User: A leucine sits among charged and polar neighbours on a helical face of my target, a bacterial DUF222 domain-containing protein. How does my 79-residue minibinder meet it?

Target: MPPPTDVFAADVADAVSDRLLGLYAEAAEVIGQRNALDGRLVDIVAEIDGGAGPSLWGDTGCRSLPELVAWRFGMSPRNAQVMVAIARRVEVFPRLADSLREGQLSVDQFGVIAERAADGSDDHYAELAKTATVTQLRTAVKQEPRPDPE

Starting binder: MSEKISFSELIRLAVKLVKRHEKGELNEEDEEKVSEALDYLRKKAKDPSSDAYDLYTLMINFFKKYYPDYPLFKKFFKR

Predicted structure:
């Protein structure tokens, strides 16, 4: 009888590959849902900051919107800063905002753009983000002059 | 006299070329500017840790996605 090792090795390799591919598909769906929920959080933060009306956070006792977000949403100070930066610029970046809400873009990608990219660059970065890593996006936006602080 | 465009201008031209190509329109001047900027970046992109390497690979991946068979840029897709 031929040794069964070759058949078992092939079957084990196929099973591990199939299991890994299944985990990739599940992770992709989970990450897409996480990104979409972050988009909803961005929209909530934008409304708190006065998106459609007056600012709602001024009487909260917090000294800044990032402080409020870190406290109320359980985020690190850095993650709260990124969320606020995105929220303050969603109207400037409508394509990127739609990509986040649809699960196609992450807060890490959008945050790099929102913190530094010039107004009017939505079309540029919406296209680049489809193929760029967070590191590549960070390097790309670094080539731009900083927007003036308020 | 074609090499000193900013990276922001390179992005703008690249997006413009994608939109025009989808319509079947050619813009040889913009194509030459992009090709020369990519050549400049390629020469500067020797060090994988450099900004030029990130910018070059970003642009090549962009064009590879949208124009895998476009002759003018295909020379850049080699490794």
């Amino acid at each position: 009888m031929p040794p069964p090792t070759d058949v078992f090795a092939a079957d084990v390799a196929d099973a591990v590959s199939d299991r890994l591919l299944g985990l990739y598909a599940e992770a992709a769906e989970v990450i897409g849902q996480r990104n979409a929920l972050d988009g909803r959080l961005v929209d909530i933060v934008a409304e708190i900051d006065g998106g459609a009306g007056p600012s709602l956070w001024g009487d909260t006792g917090c000294r800044s919107l990032p402080e409020l977000v870190a406290w109320r949403f359980g985020m690190s100070p850095r993650n709260a800063q990124v969320m606020v930066a995105i929220a303050r610029r969603v109207e400037v970046f409508p394509r990127l905002a739609d990509s986040l809400r649809e699960g196609q873009l992450s807060v890490d990608q959008f945050g790099v753009i929102a913190e530094r990219a010039a107004d009017g660059s939505d079309d540029h970065y919406a296209e680049l983000a489809k193929t760029a890593t967070v590191t590549q996006l960070r390097t790309a936006v670094k080539q731009e002059p900083r927007p003036d602080p308020e | 006299m074609s090499e000193k465009i900013s990276f922001s201008e390179l992005i703008r031209l690249a997006v413009k070329l994608v939109k025009r190509h989808e319509k079947g329109e050619l813009n040889e001047e913009d194509e030459e500017k992009v090709s020369e900027a990519l050549d400049y970046l390629r020469k500067k992109a020797k060090d994988p840790s450099s900004d030029a390497y990130d910018l070059y690979t970003l642009m090549i991946n962009f064009f590879k996605k949208y124009y895998p068979d476009y002759p003018l840029f295909k020379k850049f897709f080699k490794r």

Model: That is target Leu128, contacted by Ile11 from the binder's first helix and by Leu58 and Phe62 from its third. Nearby, binder Phe7 and Leu55 cover target Ala140 and Gln143. All structures and binding changes here are computed, not measured.

User: What is the expected effect of K19R with F62V?

Model: They are expected to enhance binding greatly, making this variant the incumbent, the design that further edits build on. Binder Lys19 paired with target Asp123 but lay near the positive Arg95; Arg19 rests against target Glu127 instead. Binder Val62 gives up the ring's contacts with target Glu127 and Leu128, while binder Ser8 gains hydrogen bonds to target Gln143 and Glu144. Less repulsion and the new bonds may outweigh the lost packing.

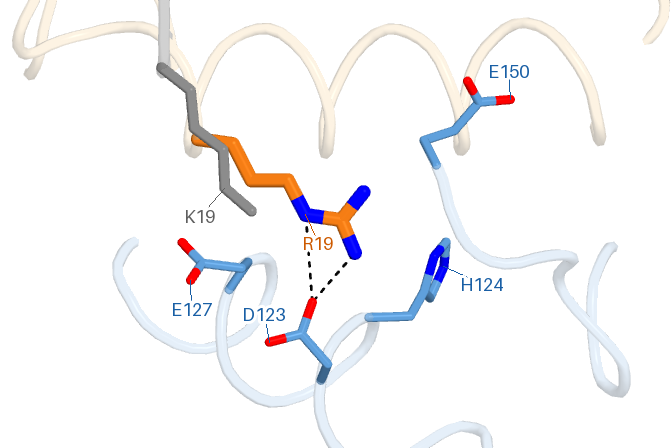
K19R near target Asp123, His124 and Glu127, with the old binder laid onto the new pose: old side chain gray, new orange, target blue. Throughout, dashed lines are the polar contacts of just the one model drawn; a bond that most other predictions lack is treated as absent in the text.

User: Do A14S and L58M strengthen or weaken the complex?

Model: They are predicted to weaken it greatly. Binder Ala14 grazed target Leu128, and binder Leu58 lay against target Leu128, Ala132 and Gln136. The variant cannot be placed reliably, so contacts cannot show which edit is responsible.

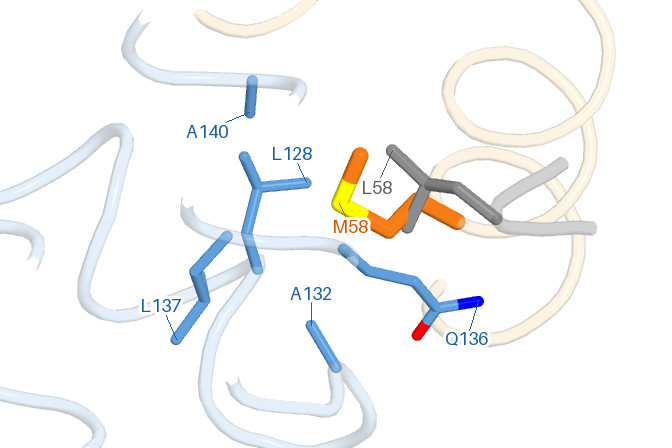
L58M among target Leu128, Ala132, Gln136 and Ala140.

User: What happens to binding with I11M, L26Q and V62F?

Model: Predicted binding goes up, and this becomes the incumbent. Binder Ile11 faced target Ala140, Gln143 and Glu144, whereas Met11 reaches His124, Tyr125 and Leu128. The restored binder Phe62 again covers target Glu127 and Leu128, and loop position 26 makes no lasting contact either way. Burying the target leucine plausibly helps, though no edit is isolated.

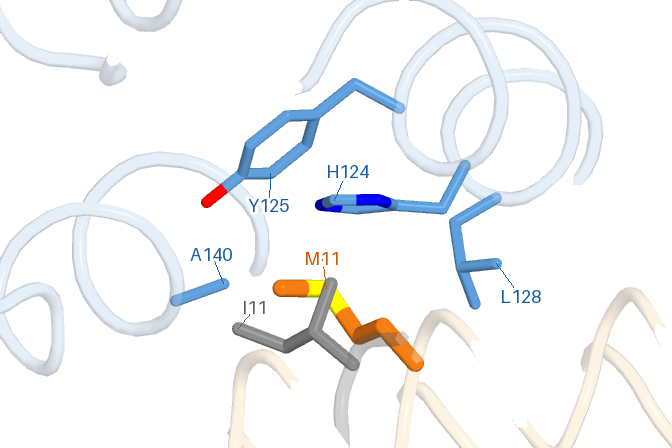
I11M near target His124, Tyr125 and Leu128, with the old binder laid onto the new pose.

User: Is the variant with R12Q, V15R and D51W worse at binding than the incumbent?

Model: Yes, it is predicted to be far worse. Binder Gln12 loses the arginine's contact with target His124. Binder Arg15 also leaves that histidine, pairing with target Asp123. Binder Trp51 touches target Gln143 but forfeits the aspartate's salt bridge to Lys142. The new contacts apparently cannot repay those losses.

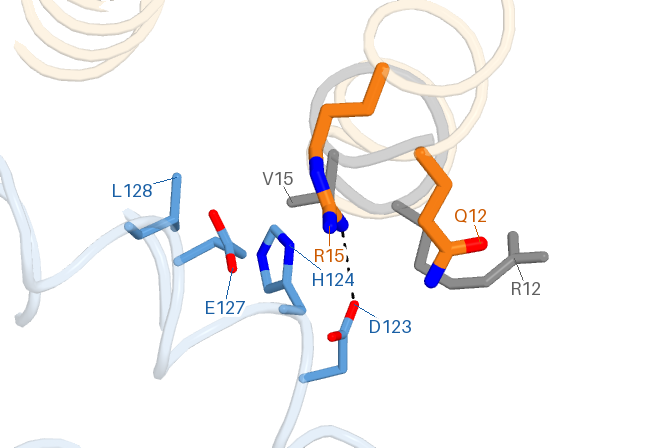
V15R and R12Q near target Asp123, His124 and Glu127.

User: How would you describe the impact of D54F with F62L?

Model: Strongly negative, the predictions say. Binder Asp54 hydrogen-bonded to target Thr139, which Phe54 only brushes, and the links from binder Asp51 to target Lys142 and binder Thr57 to target Gln136 also go. Binder Leu62 still reaches target Glu127 and Leu128, so the broken polar network seems the likelier cause.

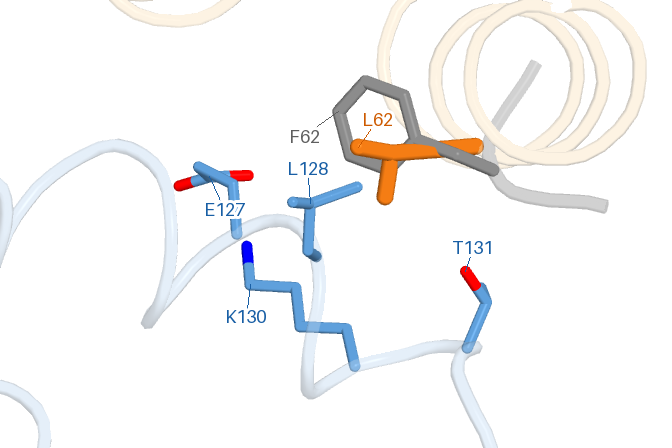
F62L beside target Glu127, Leu128, Lys130 and Thr131.

User: Does the variant with F7D, R19H and L55Y bind less or more avidly?

Model: Far less avidly, as modelled, with no dependable bound arrangement. Binder Phe7 and Leu55 covered target Ala140, where a charge and a bulky phenol may fit poorly. Binder His19, mostly neutral, is also unlikely to replace the incumbent Arg19's salt bridges to target Asp123 and Glu127.

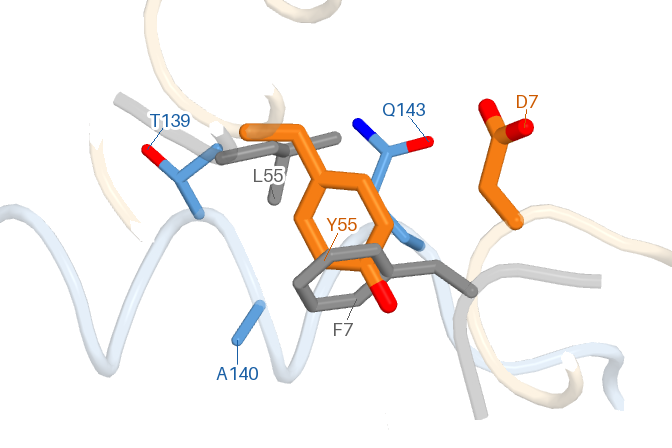
L55Y and F7D near target Thr139, Ala140 and Gln143.

User: What should I expect from R12P, D51E and L58K?

Model: They are expected to diminish binding greatly, leaving the binder's position uncertain. Proline could distort the first helix where binder Arg12 met target His124, and binder Lys58 would bring charge against target Leu128 and Ala132. Binder Glu51 keeps the charge that paired with target Lys142, but its own effect is unknown.

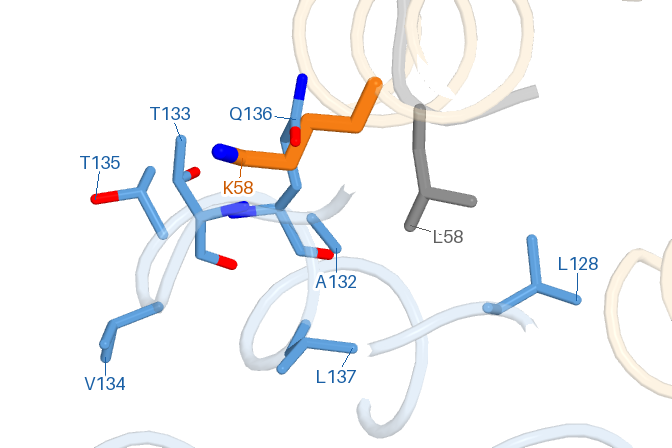
L58K near target Leu128, Ala132 and Gln136, with the variant laid onto the earlier pose.

User: Is the complex stronger or weaker with L55P and M59V?

Model: Much weaker in the prediction, which finds no trustworthy fit. Binder Leu55 rested on target Thr139, Ala140 and Gln143, and binder Met59 on target Leu128. Proline lacks the backbone hydrogen that a helix uses, and valine is short and branched, so both the third helix and its packing may suffer.

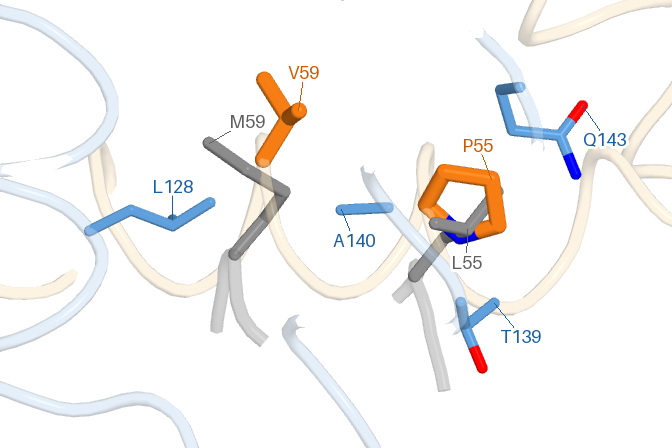
L55P and M59V near target Leu128, Thr139, Ala140 and Gln143.

User: Where does binding go with L58M and Y70A?

Model: It is predicted to go up, giving a new incumbent. Binder Met58 keeps the leucine's contacts with target Leu128, Ala132 and Gln136 and extends to Ala140, while loop position 70 has no steady contact before or after. A flexible nonpolar chain seems to suit this hollow. That casts suspicion on A14S in the earlier pairing, although Y70A may contribute here.

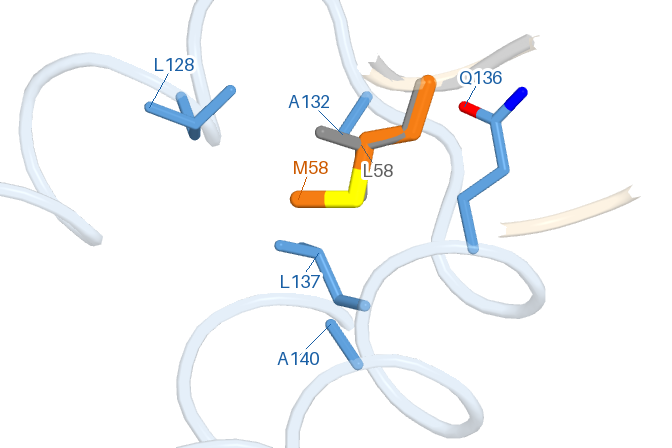
L58M among target Leu128, Ala132, Gln136 and Ala140.

User: Do V15R and M58Y make a worse binder than the incumbent?

Model: Yes, far worse by prediction. Binder Tyr58 hydrogen-bonds to target Thr131 but no longer reaches Ala140, and binder Arg15 hydrogen-bonds to target His124 where valine lay against it. The binder shifts, taking its Met11 off target Tyr125, which suggests that the larger side chains bond at the cost of overall fit.

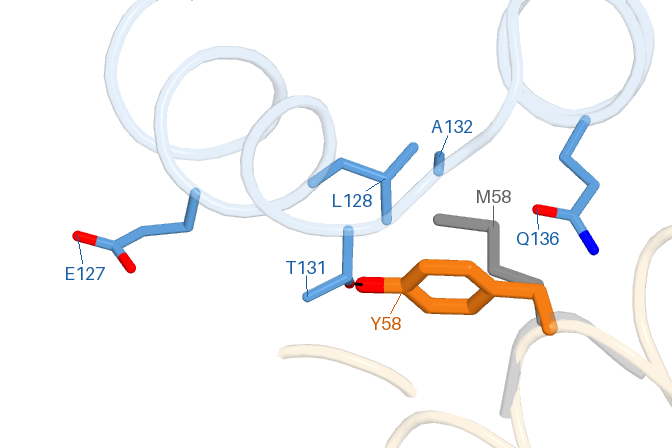
M58Y near target Leu128, Thr131 and Gln136, with the old binder laid onto the new pose.

User: What impact do F7L and S8H have?

Model: A negligible one, as computed, so the incumbent stays. Binder Leu7 covers target Ala140 and Gln143 as phenylalanine did, and binder His8 hydrogen-bonds to target Glu144, which serine only skimmed. Binder Met58 loses target Leu128, however, perhaps cancelling the gain.

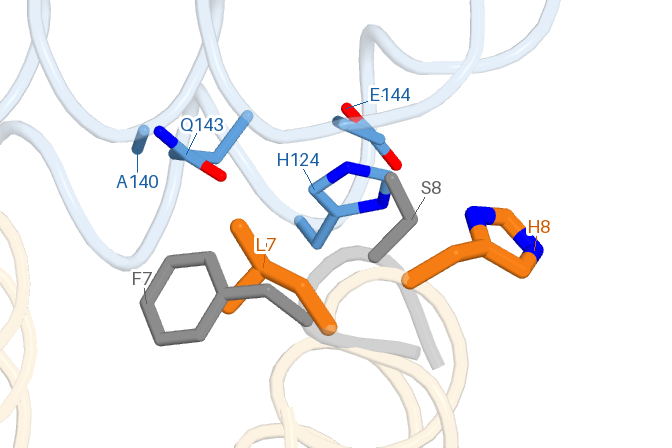
F7L and S8H near target Ala140, Gln143 and Glu144.

User: With S8T and R12K, does the binder hold less or more avidly?

Model: About equally avidly in the model, so neither edit is kept. Binder Thr8 hardly reaches the target, like serine, and binder Lys12 leans on target His124 as arginine did. Similar chemistry seems to preserve the interface.

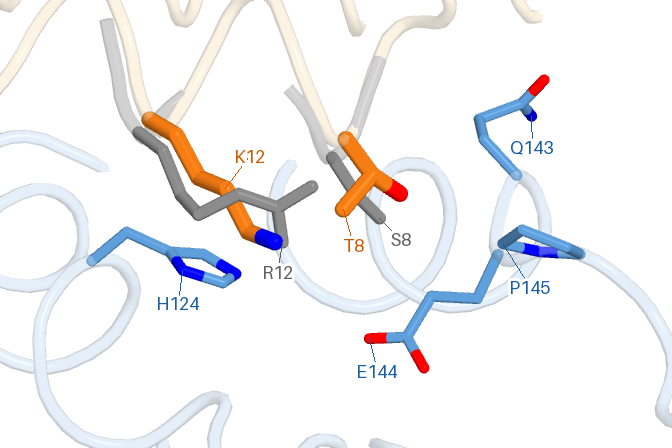
S8T and R12K near target His124, Gln143 and Glu144.

User: What effect is expected from V15L, L55T and F62K?

Model: Greatly diminished binding is expected, and no reliable complex emerges. Binder Val15 sat against target His124, binder Leu55 against target Ala140, and binder Phe62 against target Leu128. Threonine and lysine probably make this face too polar, while the extra bulk at 15 cannot be judged separately.

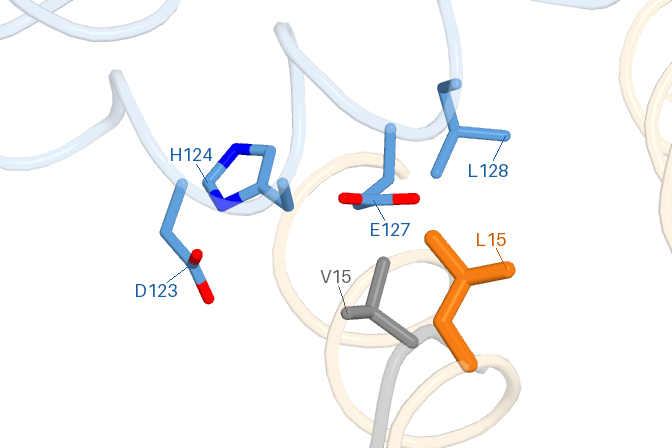
V15L near target His124 and Glu127, with the variant laid onto the earlier pose.

User: Do L55Q and M58T strengthen the complex or weaken it?

Model: They weaken the modelled complex severely, and its geometry is unresolved. Binder Leu55 and Met58 together spanned the target from Leu128 to Gln143. Polar glutamine and short threonine would presumably cover that surface less well and cost more to pull out of water.

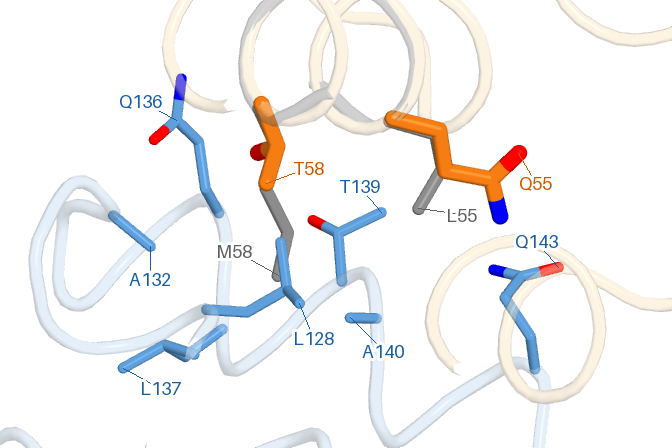
M58T and L55Q near target Leu128, Ala140 and Gln143, with the variant laid onto the earlier pose.

User: What happens to binding with F7A and L55A?

Model: It is predicted to go down. Both binder positions lose target Ala140: Ala7 still meets target Gln143, while Ala55 scarcely reaches it. Alanine suits a helix but probably leaves this patch underfilled.

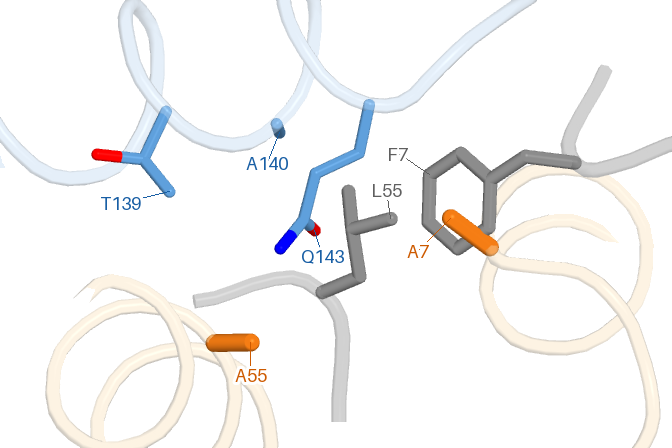
L55A and F7A near target Thr139, Ala140 and Gln143.

User: Is the variant with M58F and F77L worse than the incumbent?

Model: Yes, its predicted binding is worse. Binder Phe58 retains the methionine's partners and adds target Leu137, although binder Asp54 slips off target Gln136. Loop position 77 has no lasting target contact in either form. The contacts do not clearly explain the decline.

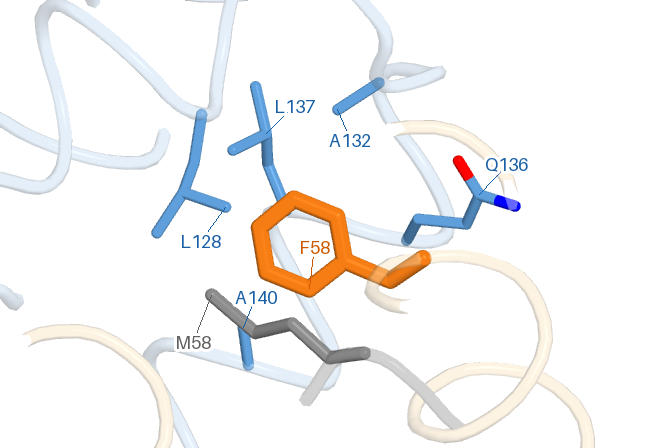
M58F among target Leu128, Gln136, Leu137 and Ala140.

User: How would you describe the impact of V15K with D51N?

Model: Strongly negative by prediction, with no convincing placement on the target. Binder Asn51 lacks the charge that paired with target Lys142, and binder Lys15 puts a long cation where valine met target His124 and Glu127. Either could be responsible.

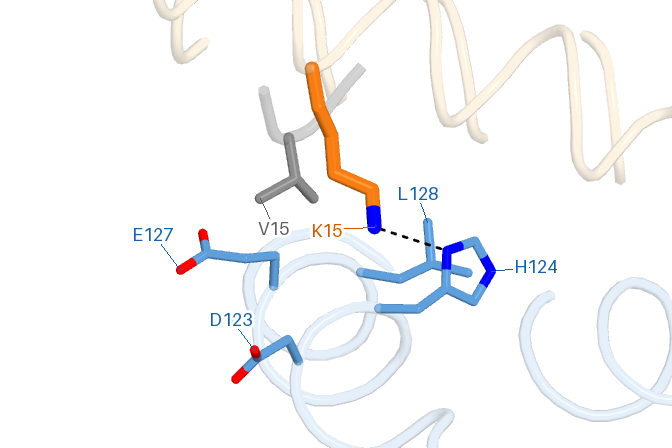
V15K near target Asp123, His124 and Glu127.

User: Does the variant with F7L and K65Q bind less or more avidly?

Model: It is predicted to bind about equally avidly, so the incumbent stands. Binder Leu7 again keeps target Ala140 and Gln143 and adds Glu144, and binder Gln65 touches target Thr131 as lysine did. Neither the ring at 7 nor the charge at 65 appears essential.

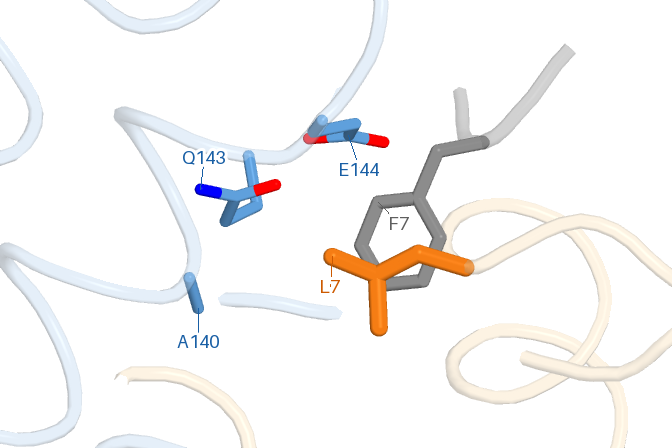
F7L beside target Ala140, Gln143 and Glu144.

User: What is the expected effect of M11A with R19K?

Model: They are expected to diminish binding. Binder Ala11 keeps target His124 but falls short of Tyr125 and Leu128, and binder Met58 loses that leucine too. Binder Lys19 keeps the salt bridge to target Asp123 but not the one to Glu127. Both losses may matter.

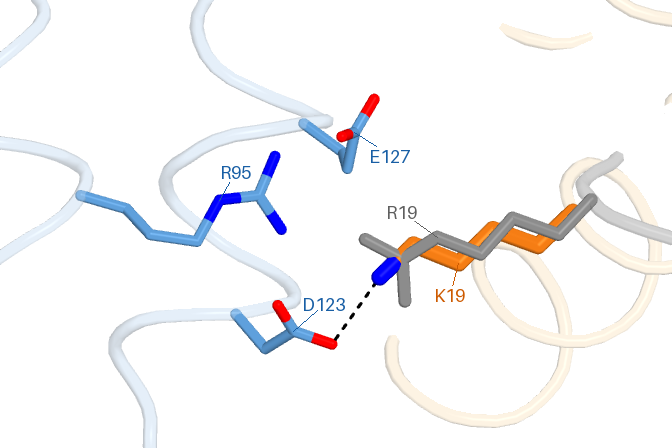
R19K near target Arg95, Asp123 and Glu127.

User: Which design is best overall?

Model: The incumbent carrying I11M, K19R, L26Q, L58M and Y70A. It is predicted to bind far better than the start, with a confidently modelled interface.

Final binder: MSEKISFSELMRLAVKLVRRHEKGEQNEEDEEKVSEALDYLRKKAKDPSSDAYDLYTMMINFFKKYYPDAPLFKKFFKR

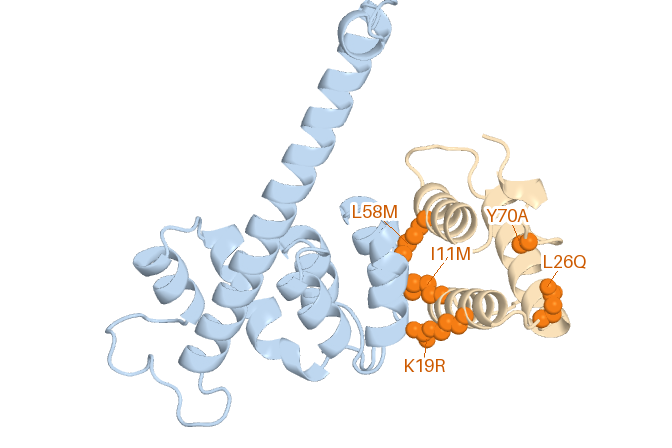
The final complex, with the target pale blue, the binder pale orange and side chains that differ from the start as orange spheres.

User: What does this target want from a binder?

Model: The predictions favor nonpolar cover over target Leu128 and Ala140: flexible methionines at binder positions 11 and 58, leucine at 55, and phenylalanine or leucine at 7. Binder Met59 and Phe62 complete that cover, although valine at 62 also appears in an improved variant.

Around it, they favor a compact binder Val15 against target His124, binder Arg19 facing target Asp123 and Glu127, and binder aspartates at 51 and 54 for target Lys142 and Thr139. Binder positions 8, 12 and 65 accept some polar alternatives.

Because the edits come in groups, each preference is an inference. Still, the predictions argue against charged or polar side chains in the nonpolar center, rings at 58, long cations at 15, shrinking 11 or 55 to alanine, removing the acids at 51 and 54, and proline in either contacting helix.